The target is a VOC domain-containing protein.

Target sequence: MAYRFDGLDHVQLAAPEGCEAEARKFFGGILGWEEIPKPATLQKRGGVWFQCGVHQVHIGVQRDFVPAAKAHPAFHVRNLDALRRHLLASGVQITDDDARAEEGVGRFYIHDPYGNRIEFMEKRVTDKRQ

Starting minibinder: MKVDVFLGYKGKYWVFLEYEEDGRTRYPQAIFDKKDSTKKILEEAYKKFKKVYPDLDKKEFYRQLKEALQ

The two are predicted to dock like this:
Amino acid sequence: MAYRFDGLDHVQLAAPEGCEAEARKFFGGILGWEEIPKPATLQKRGGVWFQCGVHQVHIGVQRDFVPAAKAHPAFHVRNLDALRRHLLASGVQITDDDARAEEGVGRFYIHDPYGNRIEFMEKRVTDKRQ
Amino acid sequence: MKVDVFLGYKGKYWVFLEYEEDGRTRYPQAIFDKKDSTKKILEEAYKKFKKVYPDLDKKEFYRQLKEALQ
């Protein structure tokens, strides 16, 4: 009998104590992710959970939090250009990146209010007919 | 219309403007150095938010942001 992996269940991002109100404004208000309830047994830990597509993103409290400079999640976005325009209009600073353009991938990076680096990307269909 | 200030990553001020537009709540942000003068923050935040919310009332925005920076 063999085991297998079925992908991700969720992504955990960390943030300092007291992060919840700003996380709701940034991830809920600006990004448009829907907040989901935490299990009752986890309520006292703080933090806030969101739905992003079919996956959950958990903003978890870490008292001694320091953001990673490089490590980050990447989220696939349909109509990445529309997201880019919306984020710019919302005052979000964007770092553009075309390193994967030959693979048909558009992408850019942002930082959340706690300094976490986040990638948004879209895999485009490449017409290779000759 | 509501103004909120969060002390975020690297001790920077994250200023959020909350306003209603077309039945949706909007949350544009502006980020400032903690060392920036109150005058600079007020003037630059107002200019930035006025571009996305042309009906922004300057007097009330300054009042709320001054209070939030205290």

All structures and outcomes here are computed predictions about the binding interface, not measurements.

The binder's Asp4 forms a salt bridge with target Lys25 but lies near the negative charge of target Glu22. What does glycine in place of Asp4 do?

Prediction: Computed affinity is about the same, and the starting design remains the current lead. Gly4 has no lasting target contact, so losing an attraction may offset relieving a repulsion.

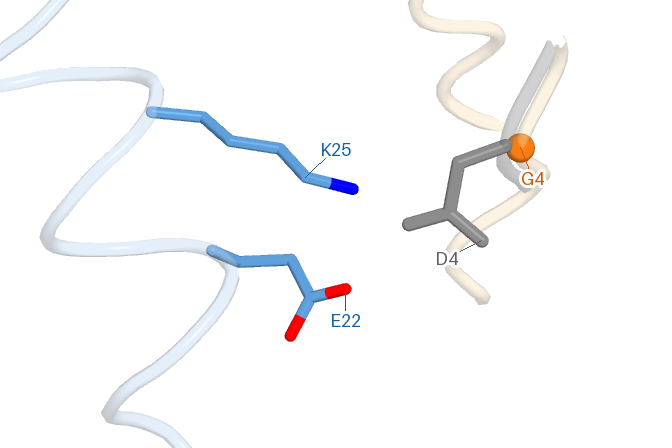
Glycine (orange) in place of binder Asp4 (gray), with target Glu22 and Lys25 (blue). Each close-up shows one of several predicted models, with close polar atoms joined by dashes; the text goes by what most predictions agree on, which may be fewer bonds.

On the same first strand, binder Phe6 rests against target Glu22, Pro113 and Tyr114. What about leucine in place of Phe6, with glutamate in place of Asp4?

Prediction: The calculation strongly disfavors this candidate, which cannot be reliably placed on the target. Losing the ring's broad surface may be responsible, but the two mutations are not separated.

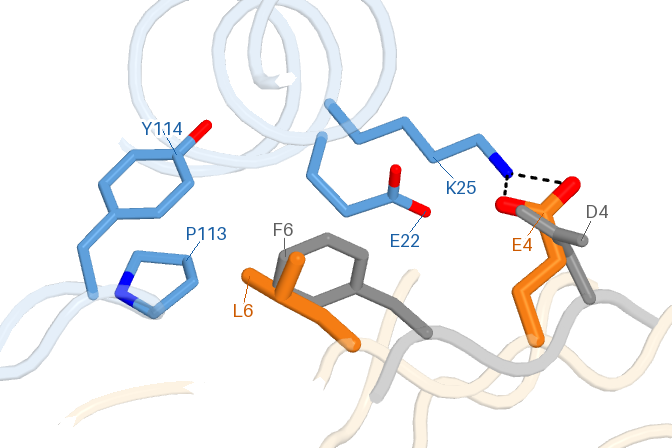
Leucine and glutamate in place of binder Phe6 and Asp4, with target Glu22, Lys25, Pro113 and Tyr114.

Pro28, in the binder's third strand, touches Ser90 on a target helix. How does leucine in place of Pro28 fare?

Prediction: Modelled affinity rises sharply, making this the current lead. Leu28 still touches Ser90, while binder Trp14 gains contact with target Phe26, and binder Phe16 with target Ile30. Binder Asp4 settles against target Lys25, clear of Glu22. Proline constrains the backbone and lacks an amide hydrogen, so replacing it probably lets the sheet seat better.

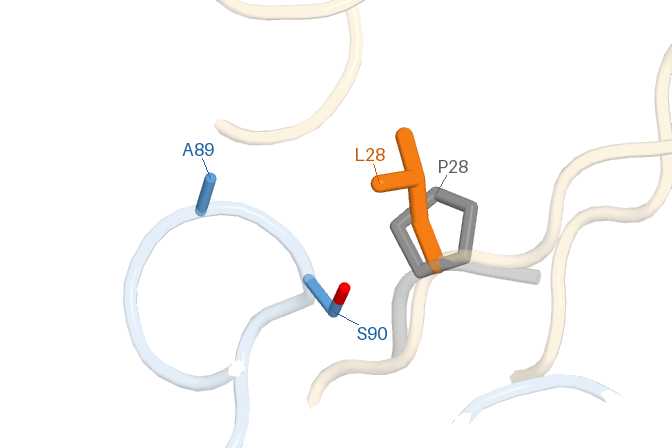
Leucine in place of binder Pro28, with target Ala89 and Ser90.

Binder Tyr27 lies against target Gly29. Does phenylalanine in place of Tyr27 matter?

Prediction: The calculation has no real preference, and the current lead stays. Phe27 contacts target Lys25, Gly29 and Ile30, suggesting that the ring suffices without its hydroxyl.

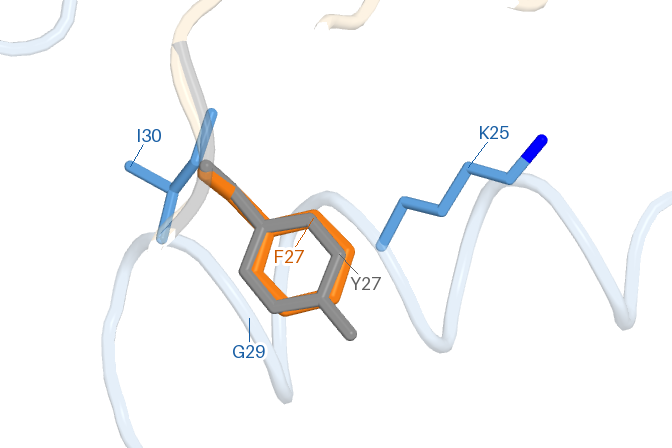
Phenylalanine in place of binder Tyr27, with target Lys25, Gly29 and Ile30.

Binder Gln29 contacts target Phe26, Ile30, Gly91 and Val92 and shares a backbone hydrogen bond with Ser90. Lys48, in the binder's first helix, grazes target Gly91. What follows from histidine in place of Gln29 and threonine in place of Lys48?

Prediction: The effect is strongly negative in the calculation, and neither mutation is kept. His29 retains glutamine's contacts and adds a hydrogen bond to the target's Gly91 backbone, while Thr48 makes no lasting contact. These contacts do not explain so large a loss.

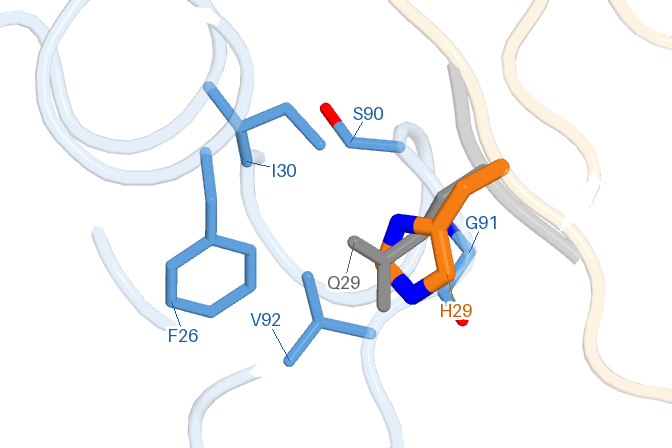
Histidine in place of binder Gln29, with target Phe26, Ile30, Ser90, Gly91 and Val92.

Binder Leu28 meets target Ser90. What happens with its isomer, isoleucine, in place of Leu28?

Prediction: Computed affinity falls, so leucine stays. Ile28 still meets Ser90, but binder Gln29 loses contact with target Val92. Isoleucine normally suits strands, so shape may matter here, with branching beside the backbone displacing the neighboring residue.

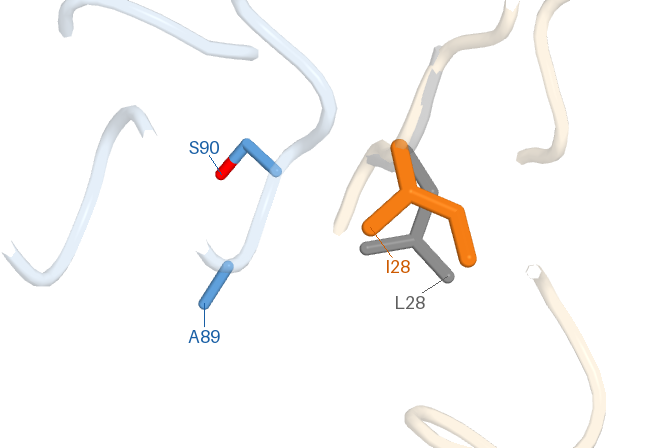
Isoleucine in place of binder Leu28, with target Ala89 and Ser90.

Binder Tyr27 and Leu28 touch target Gly29 and Ser90, respectively. What about glutamine in place of Tyr27 and alanine in place of Leu28?

Prediction: This candidate is heavily disfavored by the calculation and is set aside. No dependable binding arrangement emerges, perhaps because the two mutations together strip too much nonpolar surface from the third strand.

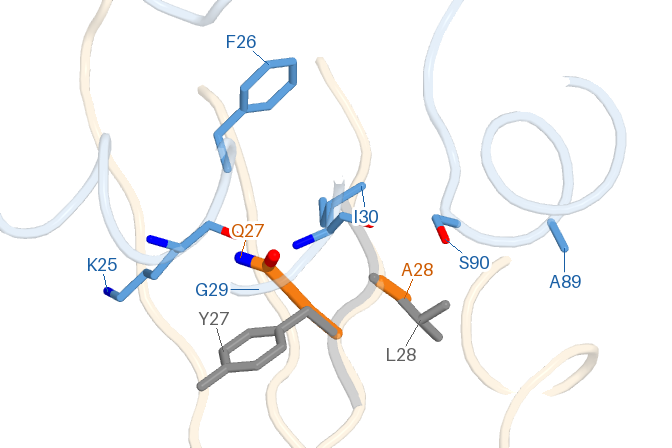
Glutamine and alanine in place of binder Tyr27 and Leu28, overlaid on the earlier pose, with target Lys25, Phe26, Gly29, Ile30, Ala89 and Ser90.

Phe16, on the binder's second strand, contacts target Lys25 and Ile30. How does aspartate in place of both Phe16 and Leu28, the partner of target Ser90, fare?

Prediction: Expected affinity falls steeply, and the current lead stands. The binder's placement becomes uncertain. Burying charges where hydrophobic groups sat is probably costly, although neither mutation can be blamed alone.

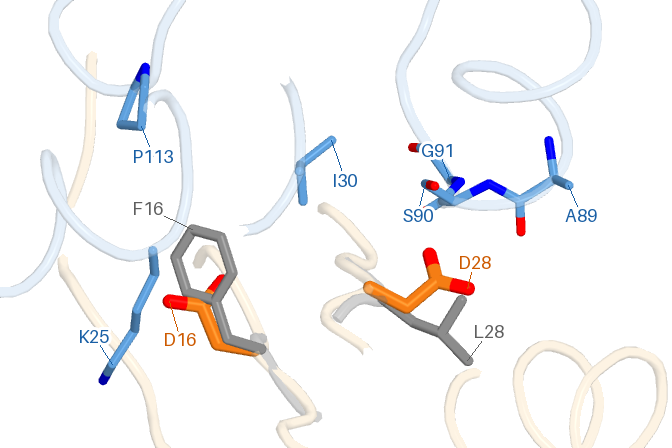
Aspartates in place of binder Phe16 and Leu28, overlaid on the earlier pose, with target Lys25, Ile30, Ala89, Ser90, Gly91 and Pro113.

Tyr9, on the binder's first strand, touches target Pro67, Tyr114 and Gly115 and makes a backbone hydrogen bond with Pro113. What does proline in place of Tyr9 do?

Prediction: The computed effect is neutral, and tyrosine is retained. Pro9 touches only target Tyr114 and cannot donate the hydrogen bond, so the lost interactions may contribute little.

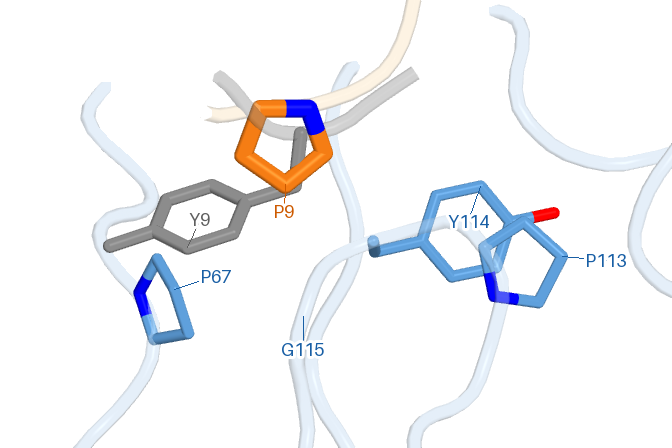
Proline in place of binder Tyr9, with target Pro67, Pro113, Tyr114 and Gly115.

Binder Gln29 sits among target Phe26, Ile30, Gly91 and Val92, whereas Phe61, in the binder's second helix, has no regular target partner. What comes of valine in place of Gln29 and leucine in place of Phe61?

Prediction: The calculation favors this candidate, which becomes the current lead with both mutations. Val29 keeps target Ile30, Gly91, Val92 and the Ser90 backbone bond, but leaves Phe26. Binder Ile31 gains target Gln93, while binder Asp4 and Phe16 lose their packing against target Lys25 and Ile30, respectively. Valine, a nonpolar strand former, plausibly suits this patch, though Leu61, still off the interface, could act through the fold.

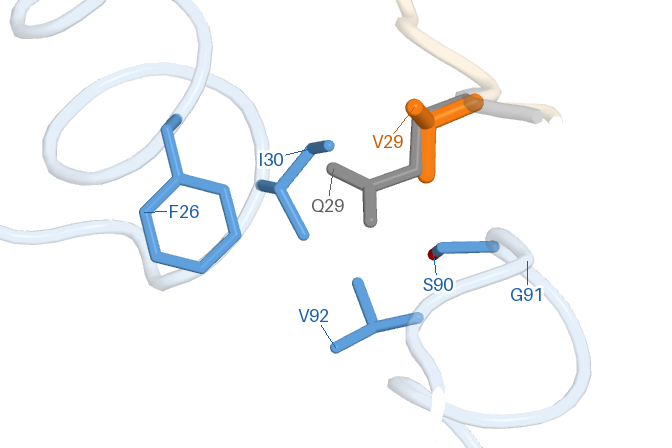
Valine in place of binder Gln29, with target Phe26, Ile30, Ser90, Gly91 and Val92.

Binder Tyr27 now contacts target Lys25, Gly29 and Ile30, while Asp36, in a binder loop, has no stable target contact. What about phenylalanine in place of Tyr27 and leucine in place of Asp36?

Prediction: Modelled affinity holds level, and neither mutation is adopted. Phe27 keeps the same partners and Leu36 gains none, apparently leaving the interface as it was.

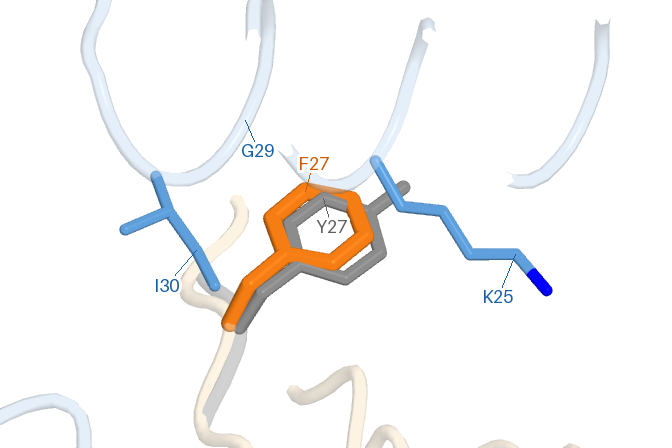
Phenylalanine in place of binder Tyr27, beside target Lys25, Gly29 and Ile30.

Target Lys25 still forms a salt bridge with binder Asp4 and touches binder Tyr27. How does threonine in place of Asp4 fare alongside phenylalanine in place of Tyr27?

Prediction: The pair is neither favored nor disfavored, so the current lead stays. Phe27 preserves the ring's contacts, and Thr4 hydrogen-bonds to Lys25, which may compensate for the salt bridge.

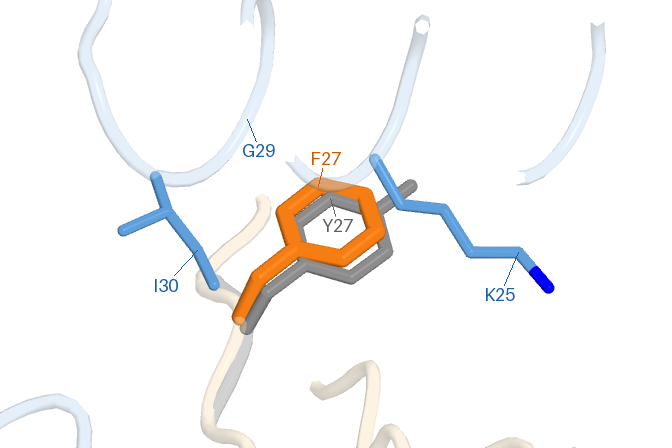
Phenylalanine in place of binder Tyr27, near target Lys25, Gly29 and Ile30.

What does threonine in place of binder Asp4, the charged partner of target Lys25, do alone?

Prediction: Computed affinity is essentially unchanged, and aspartate remains. Thr4 again hydrogen-bonds to Lys25. Together with the glycine result, this suggests that the position needs no charge.

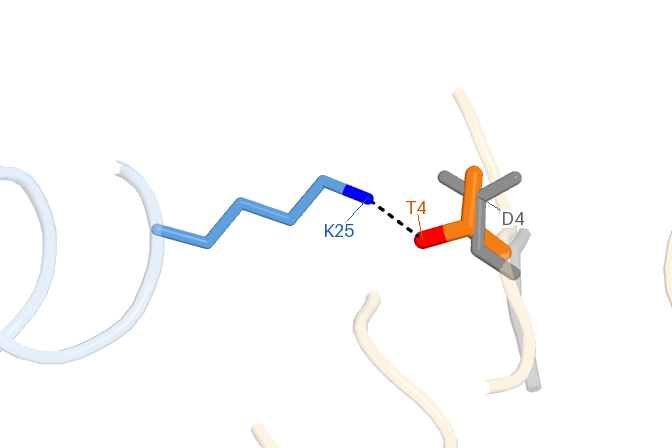
Threonine in place of binder Asp4, with target Lys25.

Binder Asp36 lies outside the interface. Does leucine in place of Asp36 matter by itself?

Prediction: The calculation is indifferent, and the mutation is not carried forward. Leu36 does not engage the target either, which probably explains the result.

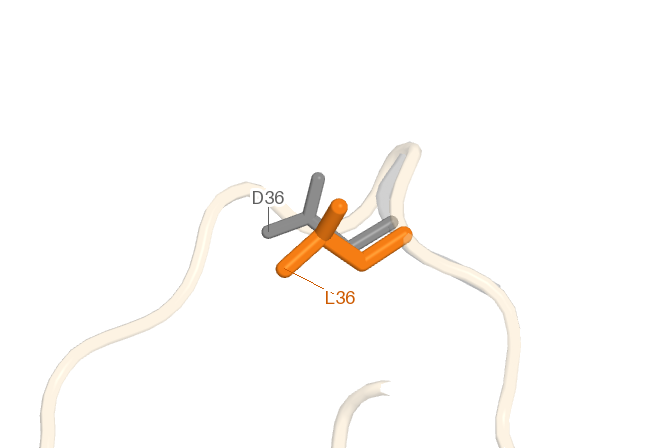
Leucine in place of binder Asp36, with no target residue close enough to draw.

Asp33, on the binder's third strand, has no persistent target contact. What happens with proline in place of Asp33?

Prediction: Expected affinity is about the same, leaving the current lead in place. Pro33 also lacks a target partner, so its rigid backbone may matter less here than at binder position 28.

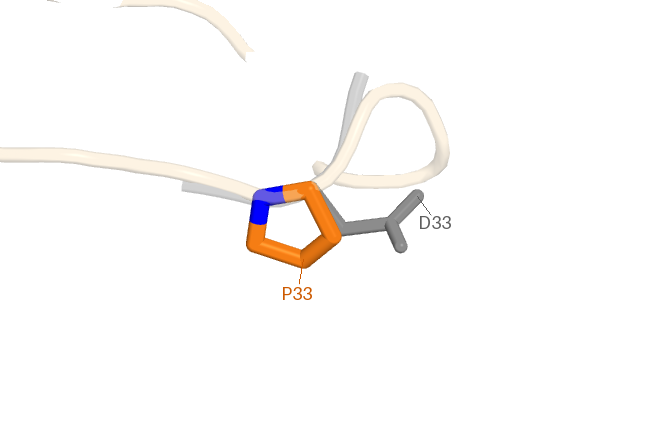
Proline in place of binder Asp33, with no target residue near enough to show.

Thr38, in the binder's first helix, is off the interface, while binder Tyr27 rests on target Lys25, Gly29 and Ile30. What about isoleucine in place of Thr38 and phenylalanine in place of Tyr27?

Prediction: The computed effect is neutral, and neither mutation is kept. Phe27 matches tyrosine's contacts and Ile38 adds none, so the target likely meets much the same surface.

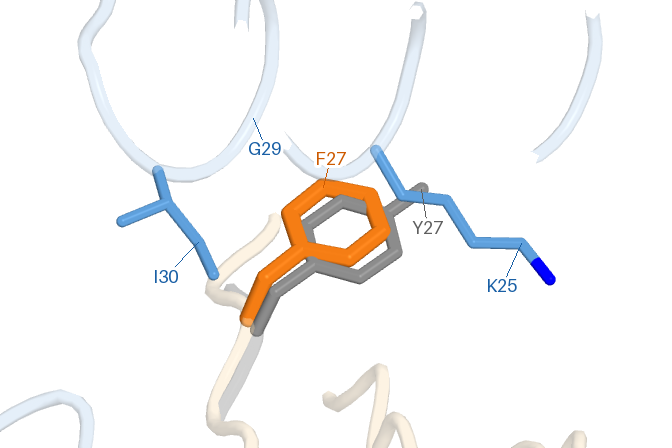
Phenylalanine in place of binder Tyr27, alongside target Lys25, Gly29 and Ile30.

The best design overall has leucine in place of Pro28, valine in place of Gln29 and leucine in place of Phe61. The calculation favors it strongly over the start and models its interface with confidence.

Final sequence: MKVDVFLGYKGKYWVFLEYEEDGRTRYLVAIFDKKDSTKKILEEAYKKFKKVYPDLDKKELYRQLKEALQ

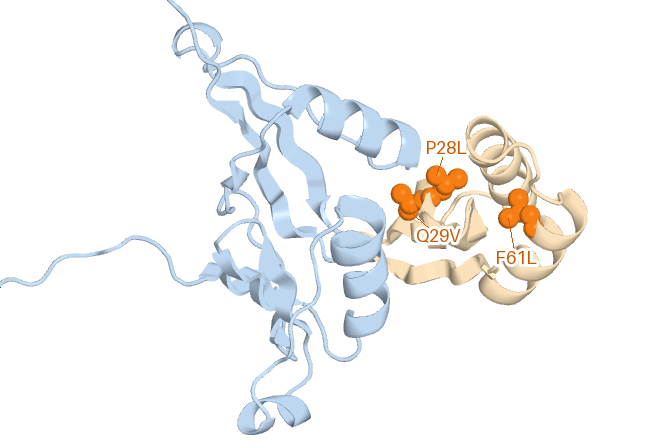
The final complex, with the target pale blue, the binder pale orange and the mutated side chains as orange spheres.

For this target, the predictions favor a binder sheet presenting aromatic and nonpolar side chains. Binder Phe6 and Trp14 cover the region around target Pro113, while binder Phe16 and either tyrosine or phenylalanine at position 27 meet the target helix bearing Lys25. Support for these rings comes from contacts and paired mutations, since none is removed alone.

The clearest preference is for leucine at binder position 28, over both proline and isoleucine. Valine at binder position 29, tested only alongside Leu61, is also favored, keeping the backbone hydrogen bond to target Ser90 while binder Ile31 reaches target Gln93. Binder positions 33, 36 and 38 tolerate the mutations tried, as position 9 does proline and position 4 glycine or threonine.

The predictions argue against proline at binder position 28, against pairing His29 with Thr48 or Glu4 with Leu6, and against combinations that trade the hydrophobic side chains at 16, 27 and 28 for small, polar or charged ones.